The target was a bacteriocin immunity protein from Lactobacillus, with the sequence: MKRCDVERDENRMVSSKEKLQQVLMDLQKECADDRDTTALIDNALDDLKHNVDLDKVIFRLNQNISNYSLAHNFKLSPALTKLQIMLRENPNKWTDAGLTGSI

The starting design was an 84-residue minibinder, with the sequence: SNKTITMTAELERRSKYRYRLVIIAEKRDKNGVEEQVLDDEIVKSRREAMRITMRHARAIRELYGVRPVSREVRGNTTIIIFEN

Predicted starting complex, target first:
């Protein structure tokens, strides 16, 4: 049975981990000529595959994006620009949802 | 000097032992101006925030061959200007 209605998804929603995994896989296709971007994305996918906590994966991504920018004259590749924007749009959802607390 | 980097670290206290540290750097040279977020994380203390800030400052010096020429710490804001 391929239905997921009993897998804790009342609305068949994709988990935050699965969302990040899909975004990283999509971005992986955009960076074929950039070894440093490819390595950054591959490392994050590997972390997800080994069940590293999502908060830690996002923290490492942000650090590595920053390190990439410093190493590349304050510029990001197109894929990393998209990734940085997405990670910053809803930081509570990705990095500190459990730690931020309600206002 | 043909390159200026301004690093700004902002610290916002969210609660006891929870501060948001955001570090942004601007690089100005003959090719224009670039701005990037270097850090955005929750830290437990002002001391930890400063340690992280100085780690970024060291990386900037080493990567771009620049030297700090101005440093201002005012409350929760640290601004360091680097030039070659």
């Amino acid at each position: 049975m391929k239905r997921c209605d009993v897998e804790r998804d009342e609305n068949r929603m994709v988990s935050s981990k699965e969302k990040l995994q899909q975004v990283l896989m999509d971005l992986q296709k955009e960076c074929a000529d950039d070894r440093d971007t490819t390595a950054l994305i591959d490392n994050a996918l590997d972390d997800l595959k080994h069940n590293v906590d999502l908060d830690k994966v996002i923290f490492r991504l942000n650090q590595n994006i920053s390190n990439y920018s410093l190493a590349h004259n304050f510029k990001l590749s197109p894929a990393l620009t998209k990734l940085q924007i997405m990670l910053r749009e809803n930081p509570n959802k990705w990095t500190d949802a459990g730690l931020t607390g309600s206002i | 000097s043909n390159k200026t980097i301004t690093m700004t670290a902002e610290l916002e206290r969210r609660s006891k032992y929870r501060y948001r540290l955001v570090i942004i750097a601007e690089k100005r040279d003959k090719n224009g101006v670039e701005e990037q977020v270097l850090d955005d994380e929750i830290v437990k203390s002002r001391r930890e925030a400063m340690r992280i800030t100085m780690r970024h400052a060291r990386a900037i010096r080493e990567l771009y061959g620049v030297r700090p020429v101005s440093r201002e710490v005012r409350g929760n804001t640290t601004i360091i200007i680097f030039e070659n």

The site centred on a target helix carrying S66, S69 and L70 and the following loop, N73 to L76, with R88 on a further helical stretch. In the starting model, binder strand residues I5, A25, K27, E34 and Q36 gathered around target F74, while binder L38, L63 and Y64 covered target L70. Binder V37 and D40 met target R88.

All structures and outcomes described here were predictions, with no measured affinities behind them. Each variant was made from, and compared with, the best design up to that point, termed the reference.

## Variant 1: E41L

With E41L, affinity for the target was predicted to stay about the same. Binder E41, on the third strand, had only grazed target F59, and the leucine similarly grazed target L99 in a shifted pose. Binder V37 gained a backbone hydrogen bond to target R88, and binder R20 moved away from that like charge. Against this, binder D40 lost its salt bridge to R88 and binder Q36 left target L76. These changes may have cancelled out, and the starting design remained the reference.

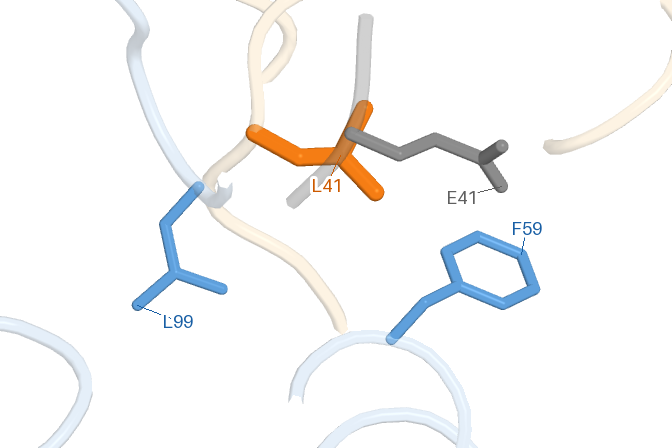
Close-up of E41L near target F59 and L99, with the old side chain in gray, the new one in orange and target residues in blue. Each close-up shows one of several predicted models, with close polar atoms joined by dashes; a bond that most other predictions lack is treated as absent in the text.

## Variant 2: K27E

The K27E mutant looked like a step backward in the model. Binder K27, on the second strand, had hydrogen-bonded to target N73 and lain against both N73 and F74. The variant could not be placed reliably on the target, plausibly because glutamate is shorter than lysine and cannot donate the same hydrogen bond.

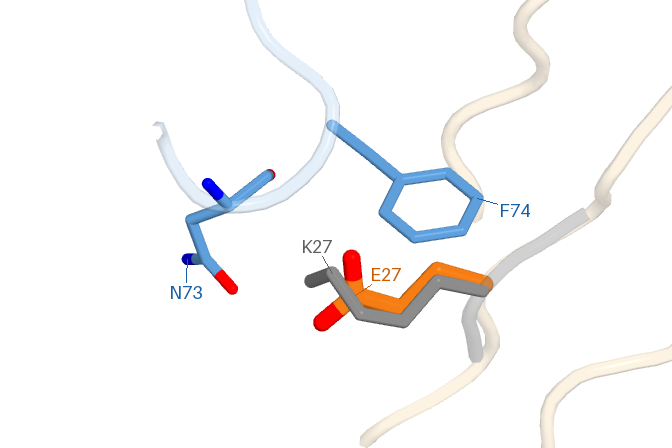
K27E overlaid on the reference pose, with target N73 and F74.

## Variant 3: K27Q/V37S

On this prediction, K27Q/V37S would weaken binding. The pair altered both the lysine at the target loop and the third-strand valine that had rested against target R88, and no dependable pose emerged. Glutamine has less reach than lysine and serine less nonpolar surface than valine, so either could have been responsible.

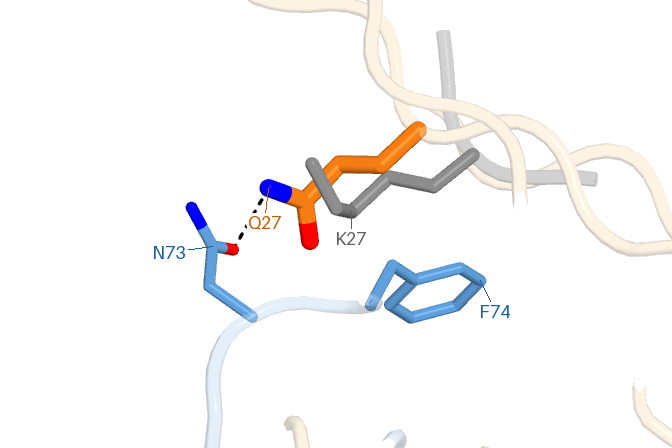
K27Q beside target N73 and F74.

## Variant 4: K27H/V37R

In mutant K27H/V37R, computed binding to the target was diminished, and the arrangement of the complex was uncertain. Histidine put a short, rigid side chain where lysine had reached target N73, while arginine brought positive charge to a position facing target R88. Both were plausible liabilities, but their effects were not separated.

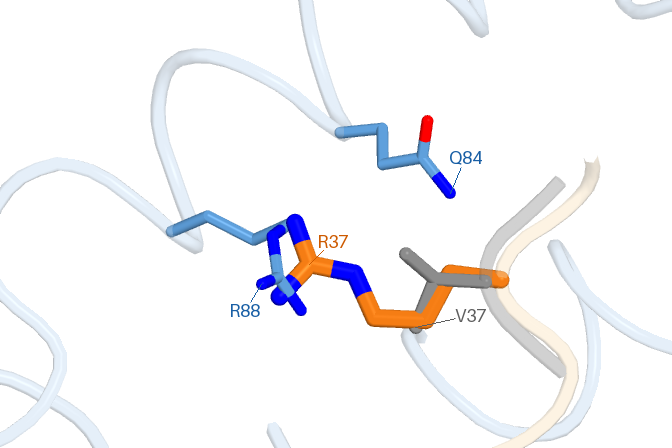
V37R overlaid on the reference pose, with target Q84 and R88.

## Variant 5: V37E

Checked in silico, V37E looked like a downgrade. A glutamate might have been expected to pair with target R88, but the model settled on no convincing complex. The valine's contact with that arginine may have depended on its compact nonpolar shape, and its branched side chain also suits a strand better.

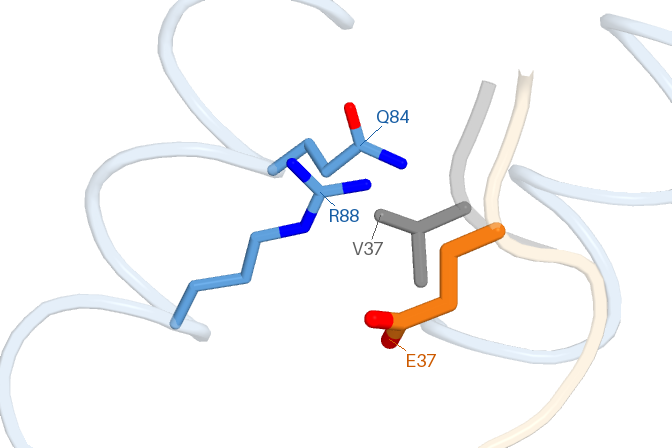
V37E beside target Q84 and R88.

## Variant 6: Y64K

With Y64K, affinity was expected to decrease. Binder Y64, on the helix, had lain against target L70, N73 and F74 and hydrogen-bonded to their backbone. The lysine variant had no well-defined pose. Placing a charge beside the nonpolar L70 and F74 side chains may have been unfavorable.

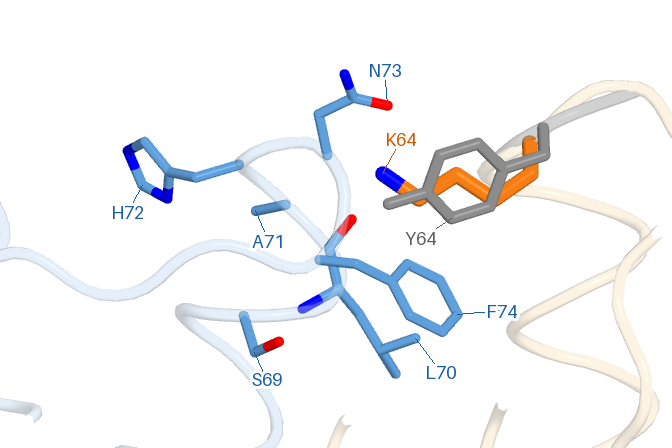
Y64K overlaid on the reference pose, with target residues S69 to F74.

## Variant 7: D40E

The D40E mutant appeared to be a setback in the prediction. Binder D40, on the third strand, had formed a salt bridge with target R88. Glutamate kept the charge but added a methylene group, and the binder could no longer be positioned with confidence. Charge alone therefore seemed insufficient here.

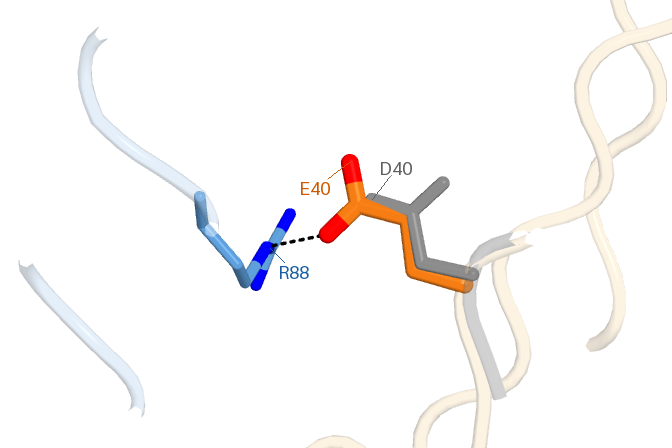
D40E beside target R88.

## Variant 8: E34R

According to the model, E34R would make little difference to binding. Like the glutamate before it, the arginine on the third strand leaned on target F74 and K75, although it now placed a like charge near K75. Binder Y64 also lost its hydrogen bonds to the backbone of target N73 and F74. Neither change carried an evident net cost, and the reference was unchanged.

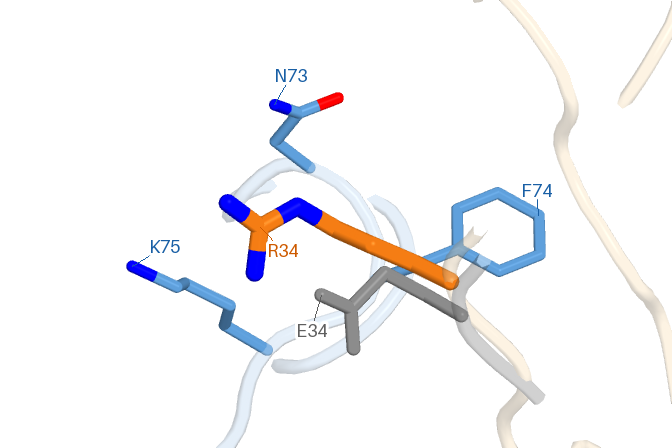
E34R with target N73, F74 and K75.

## Variant 9: K27V

Mutant K27V showed reduced predicted binding and gave no trustworthy pose. Valine is well suited to a strand, but it has neither the length nor the amino group with which lysine had engaged target N73 and F74. Together with K27E, this suggested that the position needed reach and a hydrogen-bond donor.

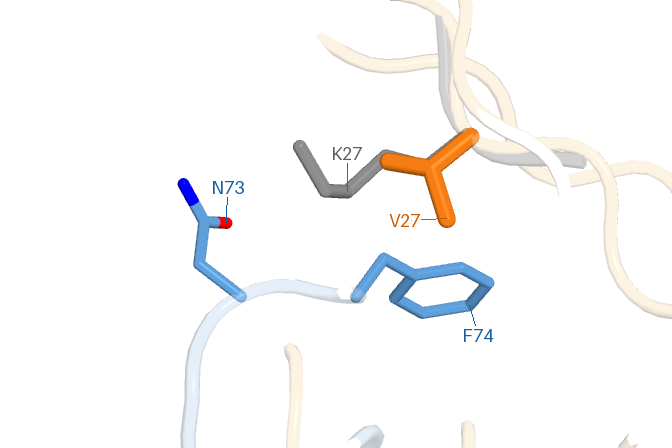
K27V overlaid on the reference pose, with target N73 and F74.

## Variant 10: E34N/D40K

Evaluated computationally, E34N/D40K came out as a poorer binder, with its placement unresolved. Asparagine shortened the side chain that had met target F74 and K75, and lysine reversed the charge that had paired with target R88. Repulsion from R88 was a reasonable explanation, although neither substitution was examined alone.

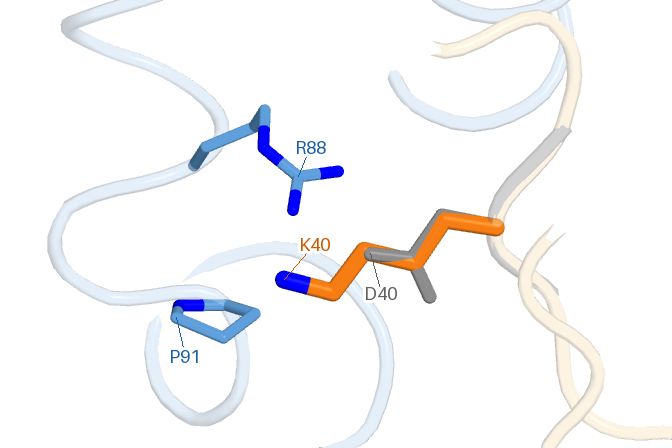
D40K overlaid on the reference pose, with target R88 and P91.

## Variant 11: I60V

With I60V, affinity was predicted to fall. Binder I60, on the helix, had made only glancing contact with target L70, so the interface contacts did not readily explain why the variant lacked a reliable pose. The smaller side chain may have loosened packing within the binder itself.

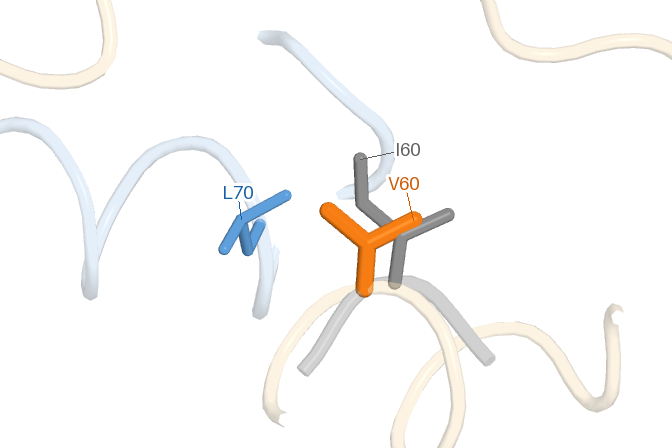
I60V beside target L70.

## Variant 12: L63P

The modelled L63P mutant looked like a step back. Binder L63 had rested on target L70 from the helix, and no credible complex was obtained with proline. Proline offers less nonpolar reach and lacks the backbone amide hydrogen used in helical bonding, so it may have disturbed both the contact and the helix.

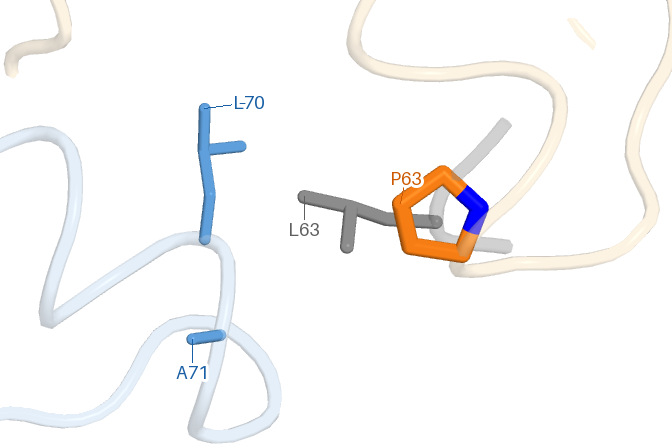
L63P overlaid on the reference pose, with target L70 and A71.

## Variant 13: Y64F

On this prediction, Y64F would make binding weaker. Phenylalanine kept the ring that had covered target L70, N73 and F74 but removed the hydroxyl available for bonding to their backbone, and the pose became uncertain. One reading was that a bulky ring here was worthwhile only if it could also satisfy the neighbouring polar groups.

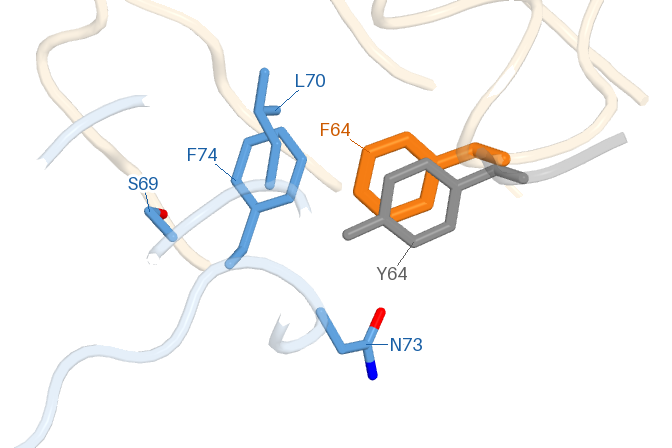
Y64F with target S69, L70, N73 and F74.

## Variant 14: E34K

In mutant E34K, predicted binding was greatly enhanced. Whereas the glutamate had lain against target F74 and K75, the lysine lay against N73 and F74. Elsewhere, binder V37 gained contact with target Q84, binder H56 hydrogen-bonded to target S66, and binder I60 closed onto target L70. Binder Y64 gave up its packing against target N73 and its bonds to the backbone of N73 and F74.

Positive charge alone could not account for the gain, since arginine had made no appreciable difference. Lysine may have fitted better because it settled toward target N73, whereas arginine had stayed near the like charge of K75. E34K was carried forward as the new reference.

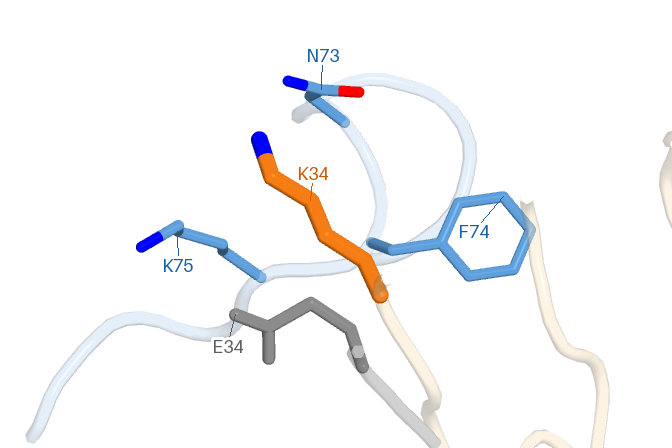
E34K with target N73, F74 and K75.

## Variant 15: K34L/R55D

Checked in silico, K34L/R55D looked like a severe downgrade, with no dependable binding geometry. Leucine replaced the lysine lying along target N73 and F74, and aspartate replaced a helix arginine that had contacted target Q63. Losing K34 probably mattered, given the preceding result, but the charge reversal at binder position 55 could also have contributed.

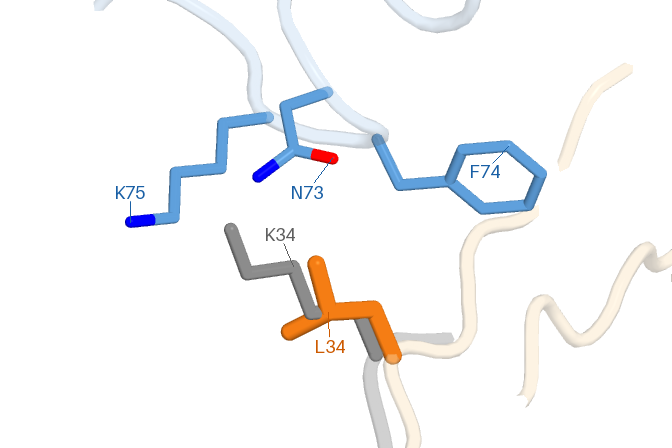
K34L with target N73, F74 and K75.

## Variant 16: R18N/Y64A

With R18N/Y64A, affinity was predicted to increase. Binder R18, on the second strand, had hydrogen-bonded to target N92, whereas the asparagine made no persistent contact. Binder Y64 had bonded to the backbone of target L70 and covered L70 and F74, whereas the alanine only brushed L70. The pose shifted, however. Binder K27 gained a hydrogen bond to the backbone of target N73, binder Q36 gained one to target S69, and binder L63 reached target N67. Binder R20 also moved clear of the like charge of target R88, while binder K34 and Q36 lost contact with target N73 and L76, respectively.

A small residue at position 64 may have allowed a repositioning that lysine and phenylalanine did not. Those variants had lacked E34K, though, and R18N was never tested separately, so neither substitution could be given the credit. Both were carried forward with E34K in the new reference.

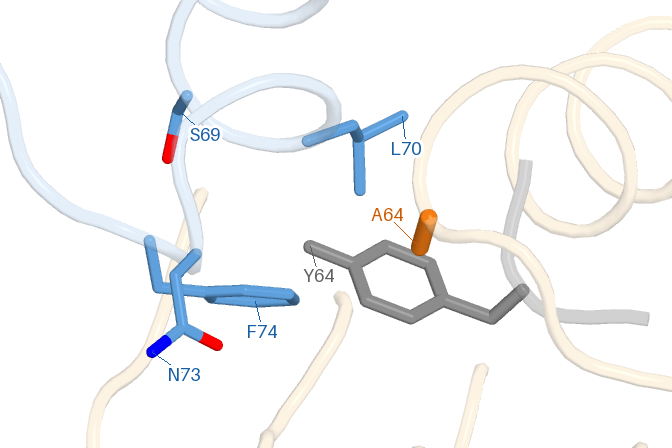
Y64A with target S69, L70, N73 and F74.

## Variant 17: K27V/E41N

The K27V/E41N mutant looked like a large step backward in the model. Valine still touched target F74 but lost the lysine's packing and hydrogen bonds with target N73. Binder position 41 stayed peripheral, skimming target I58, F59 and N62 in place of F59 and S102. As the pose shifted, binder Q36 lost its packing against target S69, and binder L63 left target A71. Because K27V had been unfavorable alone in the starting design, it was the likelier cause.

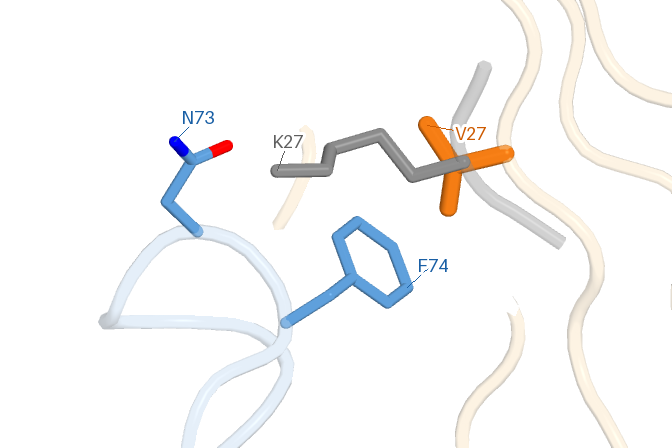
K27V beside target N73 and F74.

## Variant 18: D39M

By this calculation, D39M would make binding much weaker. Binder D39, on the third strand, had been in only marginal contact with target Q63, and methionine found no lasting partner on the target. So small a change in contacts did not explain so large a loss, although the aspartate may have supported the local shape of the strand.

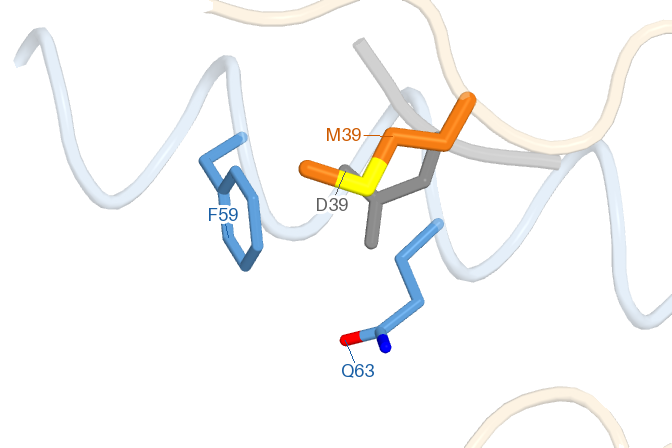
D39M beside target F59 and Q63.

## Variant 19: A59S

In mutant A59S, computed binding was essentially preserved. Alanine and serine at this helix position both lay at the fringe of target N67 and L70, and the added hydroxyl formed no new bond to the target. Either small side chain seemed acceptable, and the reference was retained.

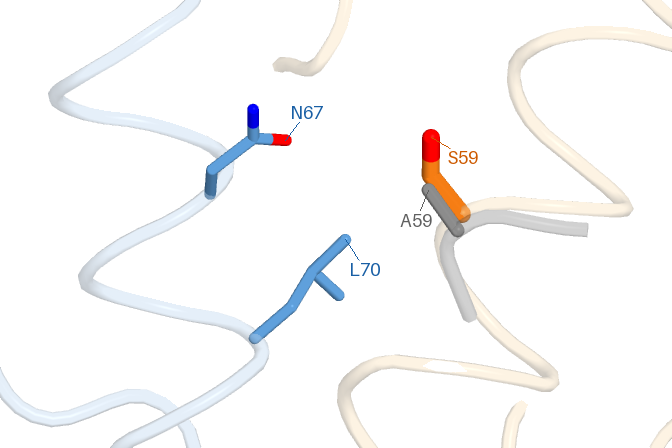
A59S beside target N67 and L70.

## The final design and the target's preferences

The best design overall was R18N/E34K/Y64A, which was predicted to bind far better than the starting design and had a confidently modelled interface. Its sequence was: SNKTITMTAELERRSKYNYRLVIIAEKRDKNGVKEQVLDDEIVKSRREAMRITMRHARAIRELAGVRPVSREVRGNTTIIIFEN

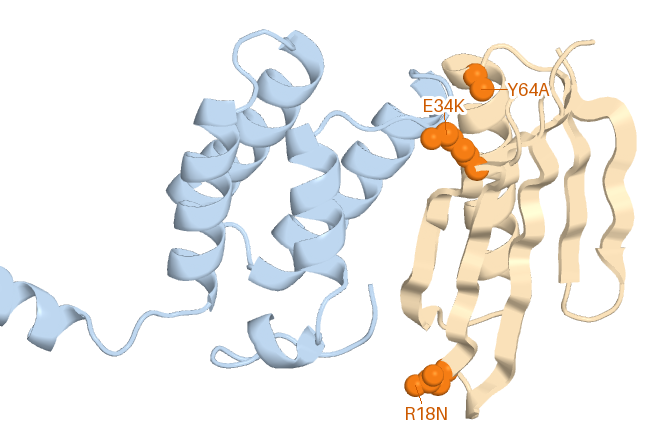
The whole final complex, with the target in pale blue, the binder in pale orange and the side chains that differ from the start as orange spheres.

The predictions favored a binder that enclosed two nonpolar target residues and formed hydrogen bonds around them. Target F74 was surrounded by binder I5, A25, K27, K34 and Q36, and target L70 by the aliphatic side chains of binder L38, I60 and L63. Lysine was preferred at both 27 and 34, probably because its long chain could lie against the aromatic ring and, at 27, also bond to target N73. Binder Q36 bonded to target S69, binder L38 made a backbone hydrogen bond with target Q63, and binder V37 provided a nonpolar surface for target R88. Alanine was favored at binder position 64 in the company of N18 and K34, while position 59 accepted alanine or serine and position 41 glutamate or leucine.

The predictions disfavored replacing binder K27, placing a charge at 37, shortening I60, introducing proline at 63, or exchanging Y64 for lysine or phenylalanine. They also favored keeping the binder's aspartates at 39 and 40, even though neither was among the main contacts of the final interface.